User: What is the target?

Expert: It is an SRPBCC domain-containing protein from Eubacteriales, possibly just one domain of it.

User: Here are the sequences.

Target: MAYAEKTVFIERQVTEVFQFVLDGENNKLWRPTVKDIKRMEDKPVGVGTVFIQGMNGPNGMRINADYEIIECDMDKKIVFKVLNGPSLPIGTFSFETQDKGTKVTFSMNEASVIDPARDHHLQKVVDALTGLKEYLESRE

Starting minibinder, 66 residues: GENLTLEEKLERLVNRMTEIIEERGNTEEPIELVLKMLEEFEKKYPSEEVKEVSEEFTEFLRYHYF

Modelled complex:
Amino acid sequence: MAYAEKTVFIERQVTEVFQFVLDGENNKLWRPTVKDIKRMEDKPVGVGTVFIQGMNGPNGMRINADYEIIECDMDKKIVFKVLNGPSLPIGTFSFETQDKGTKVTFSMNEASVIDPARDHHLQKVVDALTGLKEYLESRE
Amino acid sequence: GENLTLEEKLERLVNRMTEIIEERGNTEEPIELVLKMLEEFEKKYPSEEVKEVSEEFTEFLRYHYF
């Protein structure tokens, strides 16, 4: 089973951080690999929401990285399921108010994959959480 | 003539691989097909440039699909 996680502390209120992450169209602002993204239906984001997401591949190749929100515990947890690919990882964001900010943990797992190189890449995926921290803390 | 340089041959291969993935999807069968095409190209035209491209595409298509 491939697995990775990352935790960062963001000096922003939990509702702000949670809502920013919940709106997947924001992914292009902090995940450097996102080429384009839009919500499939023009409805409030919640369980069942699908984001049509493309990632940058080699030679400008668009890699389909569509995902669906499968759990949404307001200000506490978001779980999403990748819908396309050779295997379908599950991503989890957890949020906890801590002092004057928010502790965020991002994890990825793929039950059907056993490969150290995949573990290494999933770690790069979750390490992008540092970019979320930098983005939110720099805006006014 | 019509003799392509190594760089032109590699560009044509990469464009064809891109077409396959974008048209058929980034799933197991299209990925396996393009990685085989790339492996055969590297066997036929070994060079440091081809090796670097091969490693980049293989790494990405096997491991960076999300």

Where is the site?

Expert: It spans the target's strand residues from M55 to N64, a loop around P86, and a helix bearing R118 and H121. The binder's first and third helices meet the strand residues, while its terminal F66 rests among hydrophobic target side chains, including F80, V82 and M108. All structures and binding outcomes here are computed, not measured. Each round mutates the template, meaning the best binder so far.

User: What does Y65->E do?

Expert: The calculation disfavors it. In the binder's tail, tyrosine packs against target P86 and R118 and hydrogen-bonds to S87, E110 and R118. Glutamate forms a salt bridge with R118 but loses the ring's packing and sits near the target's negative E110, which probably outweighs the gain.

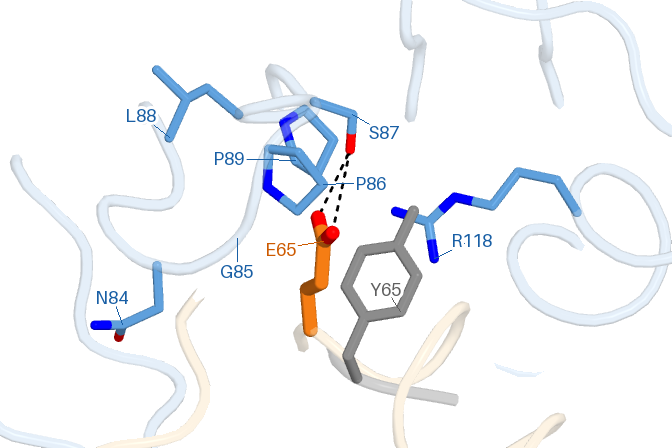
Y65->E near target P86, S87 and R118, with the old side chain gray, the new one orange and target residues blue. Here and below, any dashes link polar atoms that lie close in one sampled model; the discussion ignores those that don't recur across predictions.

User: And Y65->M?

Expert: Predicted affinity is higher, so M65 enters the template. Methionine gives up tyrosine's side-chain hydrogen bonds, keeps target P86, reaches I63, and bonds to R118 through its own backbone. A flexible, nonpolar side chain seems to suit this patch.

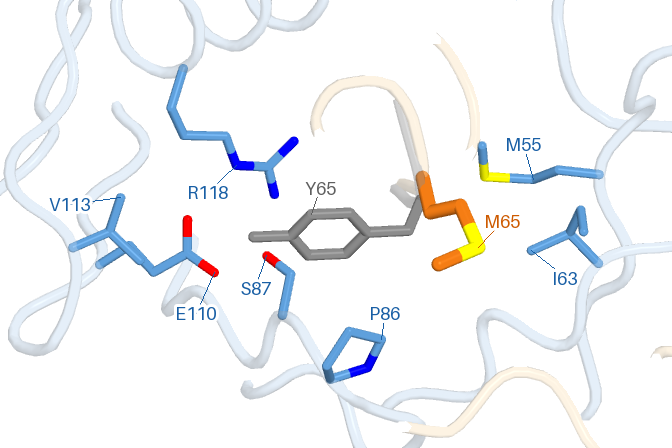
Y65->M with target I63, P86 and R118.

User: What about N15->R?

Expert: Predicted affinity is lower. In the first helix, asparagine hydrogen-bonds to target N59, whereas the longer arginine finds no lasting partner. Binder T18 also loses its bond to N59, and binder E22 its packing on target M61, suggesting that the disturbance spreads along the helix.

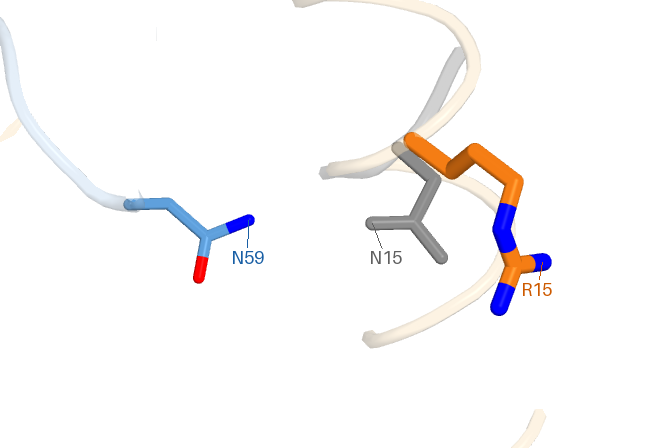
N15->R beside target N59.

User: How does N26->Q fare?

Expert: It is disfavored by the calculation. Like asparagine, glutamine at this loop position packs against target I63 and N64 and bonds to N64's backbone, and it adds a bond to R62's backbone. However, binder E22 loses target M61 and R62, and binder I31 loses P86. Despite new third-helix contacts, the extra length may unsettle its neighbors.

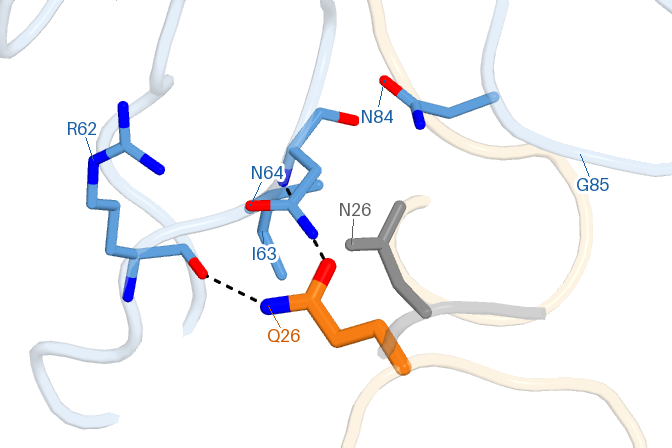
N26->Q with target R62, I63 and N64.

User: Suppose E22->K, N26->V, T27->P and E56->Q come together?

Expert: The calculation strongly disfavors them, and no reliable binding arrangement emerges. Binder E22 and N26 normally bond to the target backbone at R62 and N64, which lysine and valine may fail to reproduce. Binder T27 and E56 only graze the target. No single mutation can be blamed.

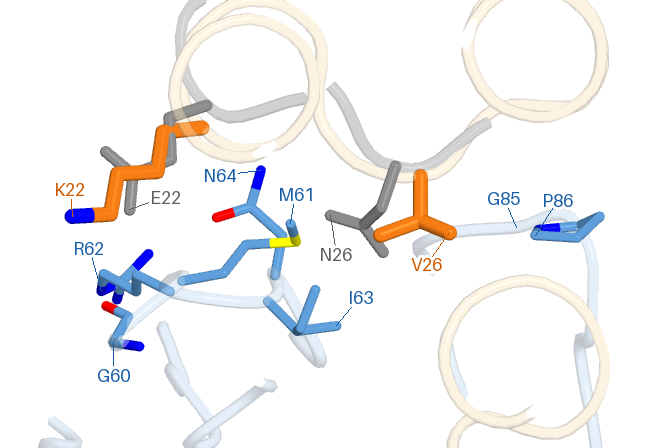
N26->V and E22->K, laid onto the earlier design's pose, near target M61, R62 and N64.

User: What happens with F57->Y?

Expert: Predicted affinity is about the same, and the template keeps F57. This third-helix ring packs against target P58 and N59; tyrosine retains only P58, and its hydroxyl gains no bond.

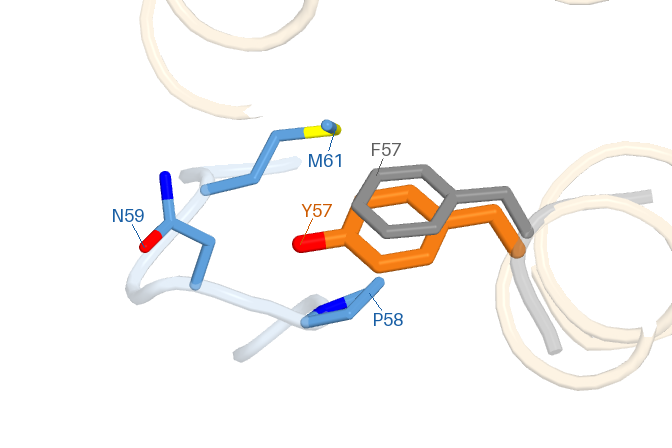
F57->Y beside target P58, N59 and M61.

User: And V14->I, E28->I, I31->L and L61->V?

Expert: Predicted affinity is far lower, with no trustworthy pose. In the template, V14 packs against target N59 and I31 against P86, while binder E28 and L61 just brush the target. Reshaping these side chains could disturb packing between the binder's helices, but that is conjecture.

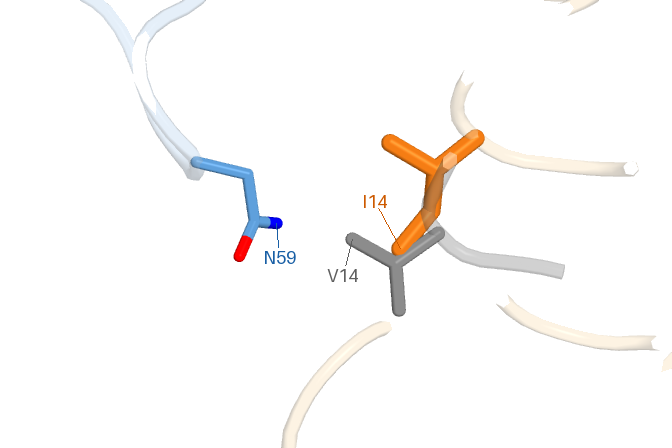
V14->I beside target N59.

User: What does F66->R give?

Expert: The calculation disfavors this mutation. Phenylalanine nestles among target M55, F80, V82, M108 and V125, with its backbone bonded to H121. Arginine leaves that pocket and only skims P86 and S87, while binder Y63 loses its bond to target D115. A charged group is probably ill suited to such oily surroundings.

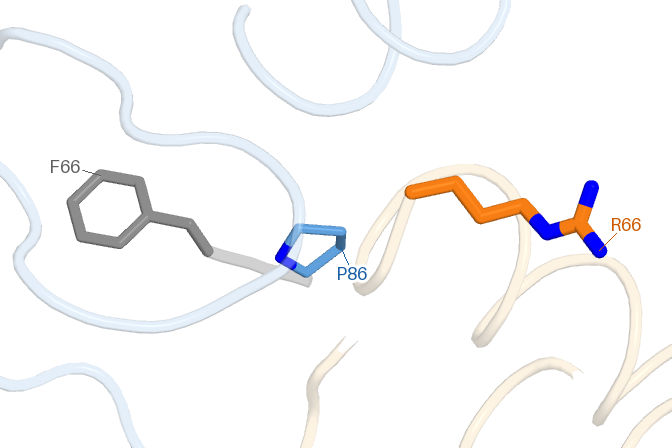
F66->R near target P86, with the old binder laid onto the new pose.

User: How about V14->K, P30->T, L33->E and H64->K?

Expert: This set is favored by the calculation, and all four join M65 in the template. Binder K14 keeps valine's packing on target N59 and adds a hydrogen bond through its backbone. Binder K64 still packs against target H121, but loses histidine's backbone bond and lies near the positive K124. Positions 30 and 33, in the second helix, have no persistent target contact before or after. The contacts do not clearly explain the gain, and no one mutation can claim it.

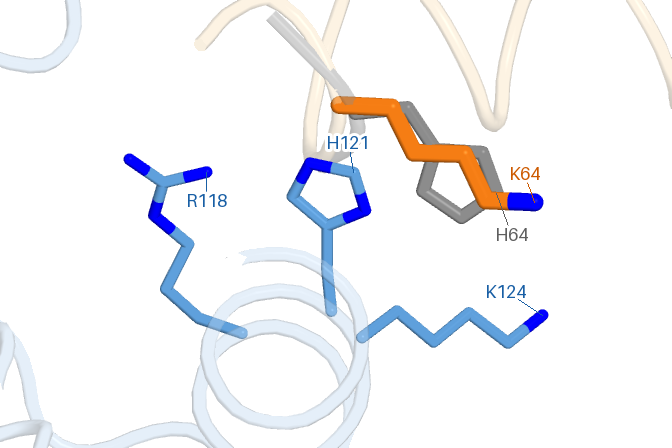
H64->K with target R118, H121 and K124.

User: What comes of F57->W, F60->L, L61->V and F66->M?

Expert: Predicted affinity falls sharply. Binder W57 keeps the old ring's partners, and V61 gains packing on target P58 and I63. But L60 loses target G57 and I63, and M66 touches just M55 and V125 in the pocket. Losing these aromatic rings is a plausible cause, though neither loss is isolated here.

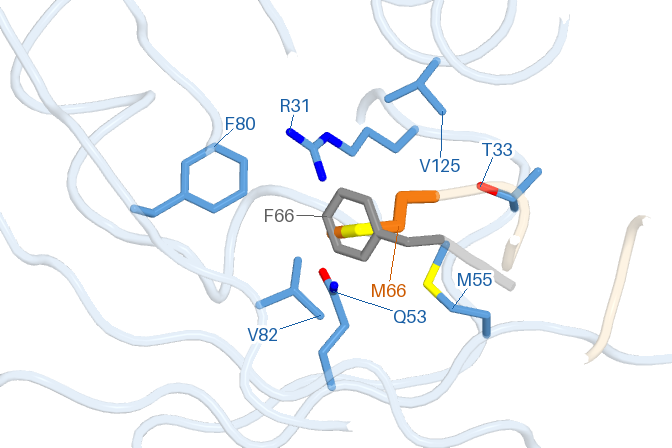
F66->M with target M55, F80, V82 and V125.

User: And E22->R, N26->Q, Y63->F and K64->R?

Expert: Together they are heavily disfavored by the calculation. Binder R22 loses glutamate's hold on target M61 and R62, Q26 lacks asparagine's bond to target G85, and F63 no longer meets D115. Binder R64 moves from target H121 to I63 and P86, which binder M65 vacates. The tail's rearrangement may add to the losses at 22 and 26.

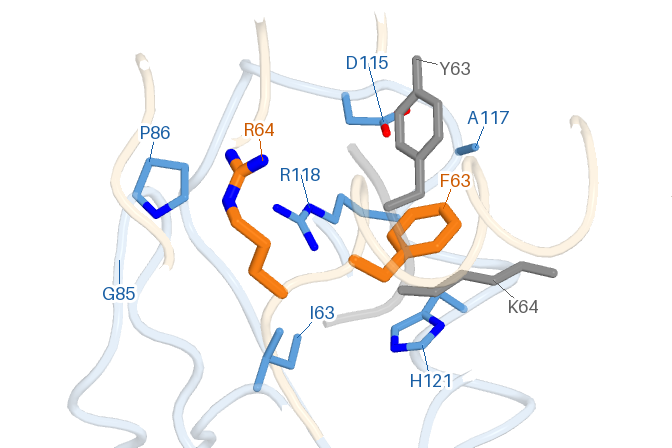
Y63->F and K64->R with target I63, P86, D115 and H121.

User: What about E11->Q?

Expert: Predicted affinity is essentially unchanged, so E11 stays. Glutamate in the first helix hardly reaches target N59, while glutamine hydrogen-bonds to it. An extra bond at the interface's edge evidently need not help.

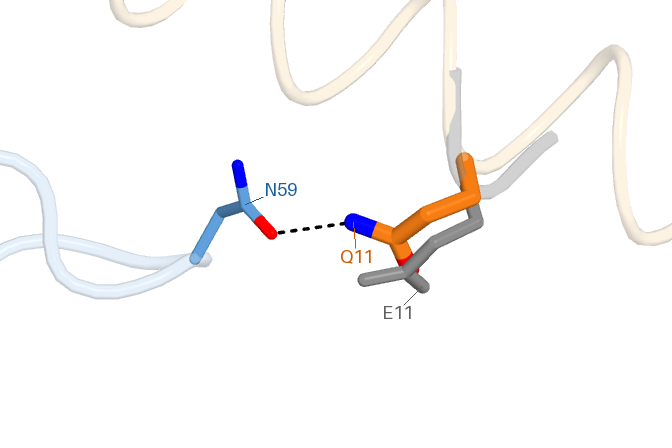
E11->Q beside target N59.

User: And N26->G?

Expert: Predicted affinity is lower. Asparagine bonds to the target backbone at N64 and G85, whereas glycine, lacking a side chain, merely grazes G85 and P86. With glutamine also disfavored, this position appears to need an amide of asparagine's length.

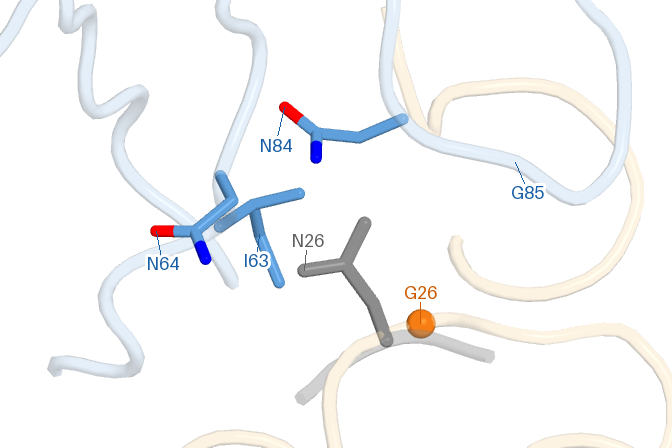
N26->G with target I63, N64 and G85.

User: How do I21->T, E22->R, N26->D and F57->L fare?

Expert: The calculation strongly disfavors them and finds no dependable pose. Binder I21, E22 and F57 all pack against target M61 in the template, so that cluster may be disrupted. Aspartate also lacks asparagine's ability to donate side-chain hydrogen bonds to backbone carbonyls. Their separate effects are unknown.

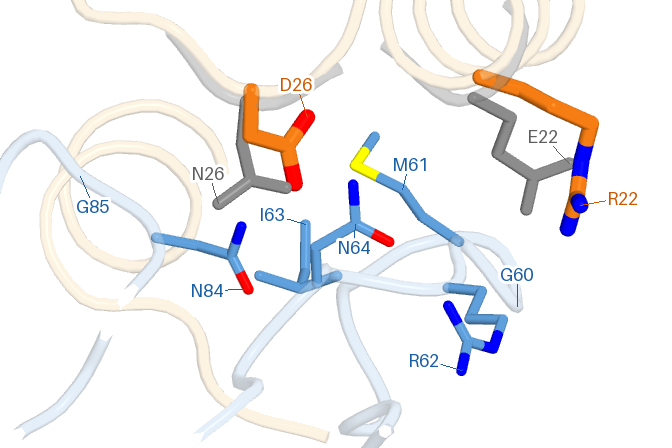
N26->D and E22->R, laid onto the earlier design's pose, near target M61, R62 and N64.

User: What about K14->V, T30->P, K64->H and M65->Y?

Expert: Predicted affinity is much lower. These restore starting residues. Binder V14 loses the backbone bond to target N59, H64 still packs on H121, and P30 stays clear of the target. Binder Y65 regains its polar bonds but loses target I63, and binder N26 loses G85. This fits the earlier gains without apportioning them.

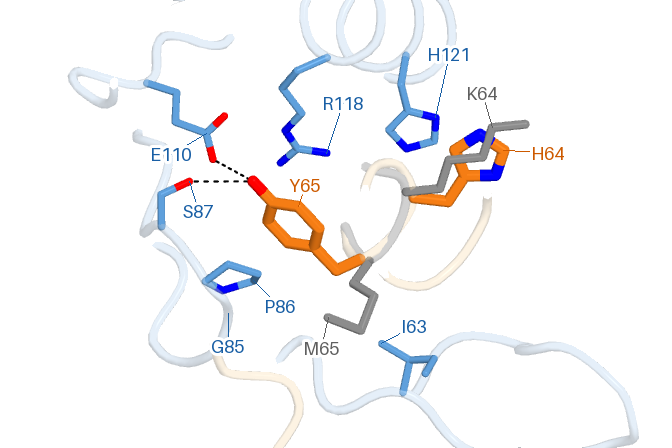
M65->Y and K64->H with target I63, P86, R118 and H121.

User: And L13->F, E28->K, K64->D and M65->Y?

Expert: The calculation disfavors this combination. Binder D64 replaces a like-charge pairing with a salt bridge to target K124, K28 keeps P86, and position 13 remains off the interface. Yet Y65 again loses target I63, binder N26 loses G85, and binder F66 loses its bond to H121. Those losses could mask any benefit from aspartate.

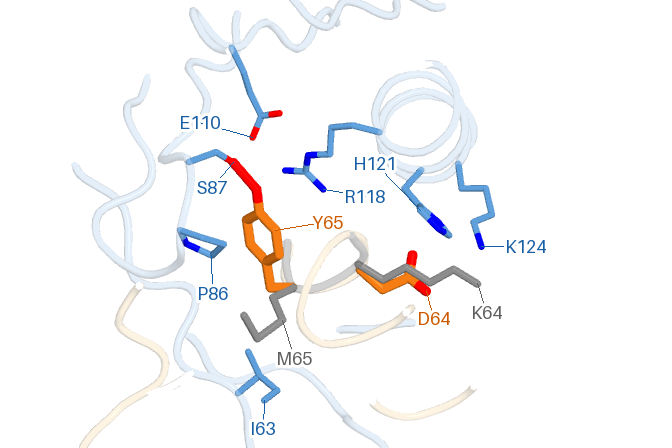
M65->Y and K64->D with target I63, R118, H121 and K124.

User: What does E56->D do?

Expert: Predicted affinity holds about level, and E56 remains. Both acids only brush target P58 from the third helix, so shortening the side chain changes little.

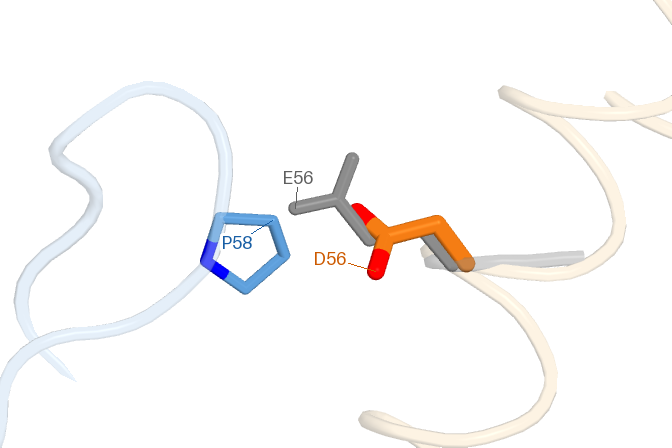
E56->D beside target P58.

User: How about T18->S, Y45->N, K51->E and Y63->D?

Expert: Predicted affinity drops steeply. Binder S18 keeps threonine's contacts, and positions 45 and 51 lie off the interface. Binder D63 replaces a ring packed against target D115 with a like charge. Repulsion is a likely contributor, although effects on the binder's fold cannot be excluded.

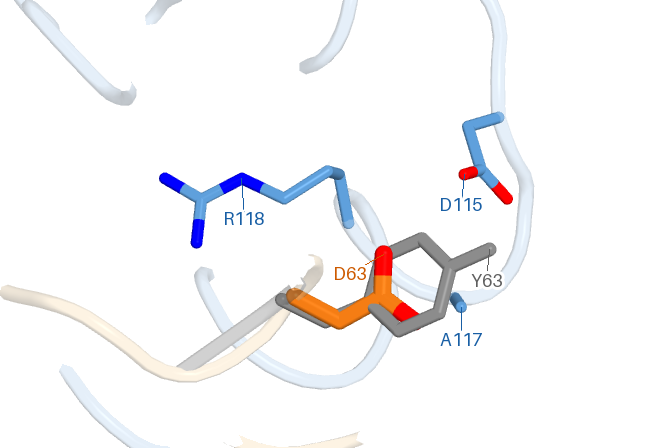
Y63->D with target D115, A117 and R118.

User: And T18->Y?

Expert: It is strongly disfavored by the calculation. Tyrosine preserves threonine's bond to target N59 and packing on M61, but binder K14 and N15 both lose N59. The bulky ring probably crowds this part of the first helix away from the target.

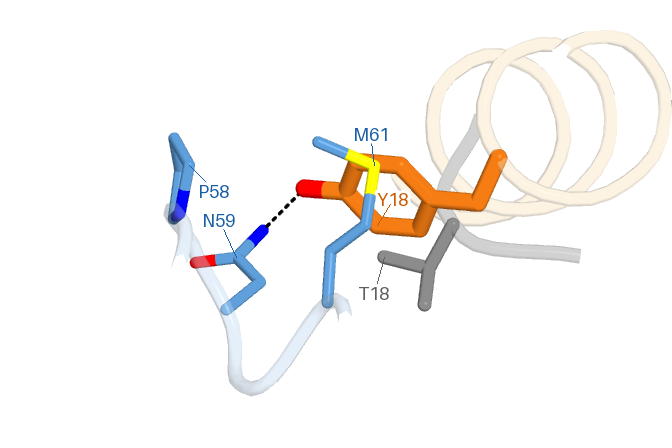
T18->Y with target P58, N59 and M61.

User: Which design is best overall?

Expert: It is the template carrying V14->K, P30->T, L33->E, H64->K and Y65->M, with far higher predicted affinity than the start and a confidently modelled interface.

Final binder: GENLTLEEKLERLKNRMTEIIEERGNTEETIEEVLKMLEEFEKKYPSEEVKEVSEEFTEFLRYKMF

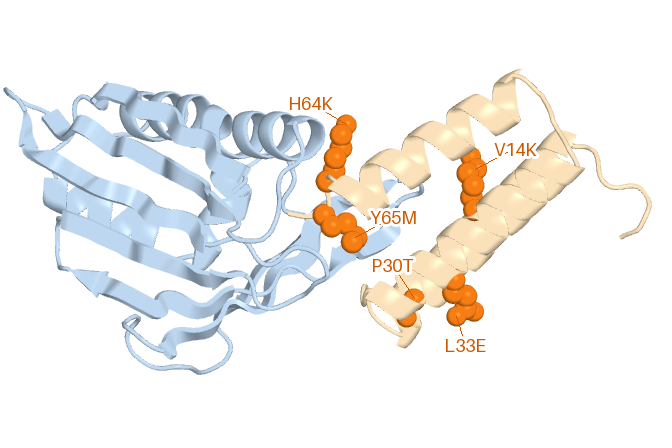
The whole final complex, with the target pale blue, the binder pale orange and side chains that differ from the start as orange spheres.

User: What does this target want from a binder?

Expert: The predictions favor phenylalanine at binder position 66 for the hydrophobic pocket, and methionine at 65 against target I63 and P86. They favor asparagine at 26 to bond with the target backbone, and compact polar residues at 15 and 18 facing target N59. Either phenylalanine or tyrosine serves at 57. Binder I21, E22, F60 and Y63 also carry the modelled interface, while K14 and K64 come with a favored set, but all of these are tested only in groups.

The predictions argue against arginine at 15 or 66, glutamate or tyrosine at 65, a bulky ring at 18, glycine or glutamine at 26 and, less certainly, a positive charge at 22 or an acid at 63. Above all, they suggest avoiding mutations that gain a contact while costing neighboring residues theirs.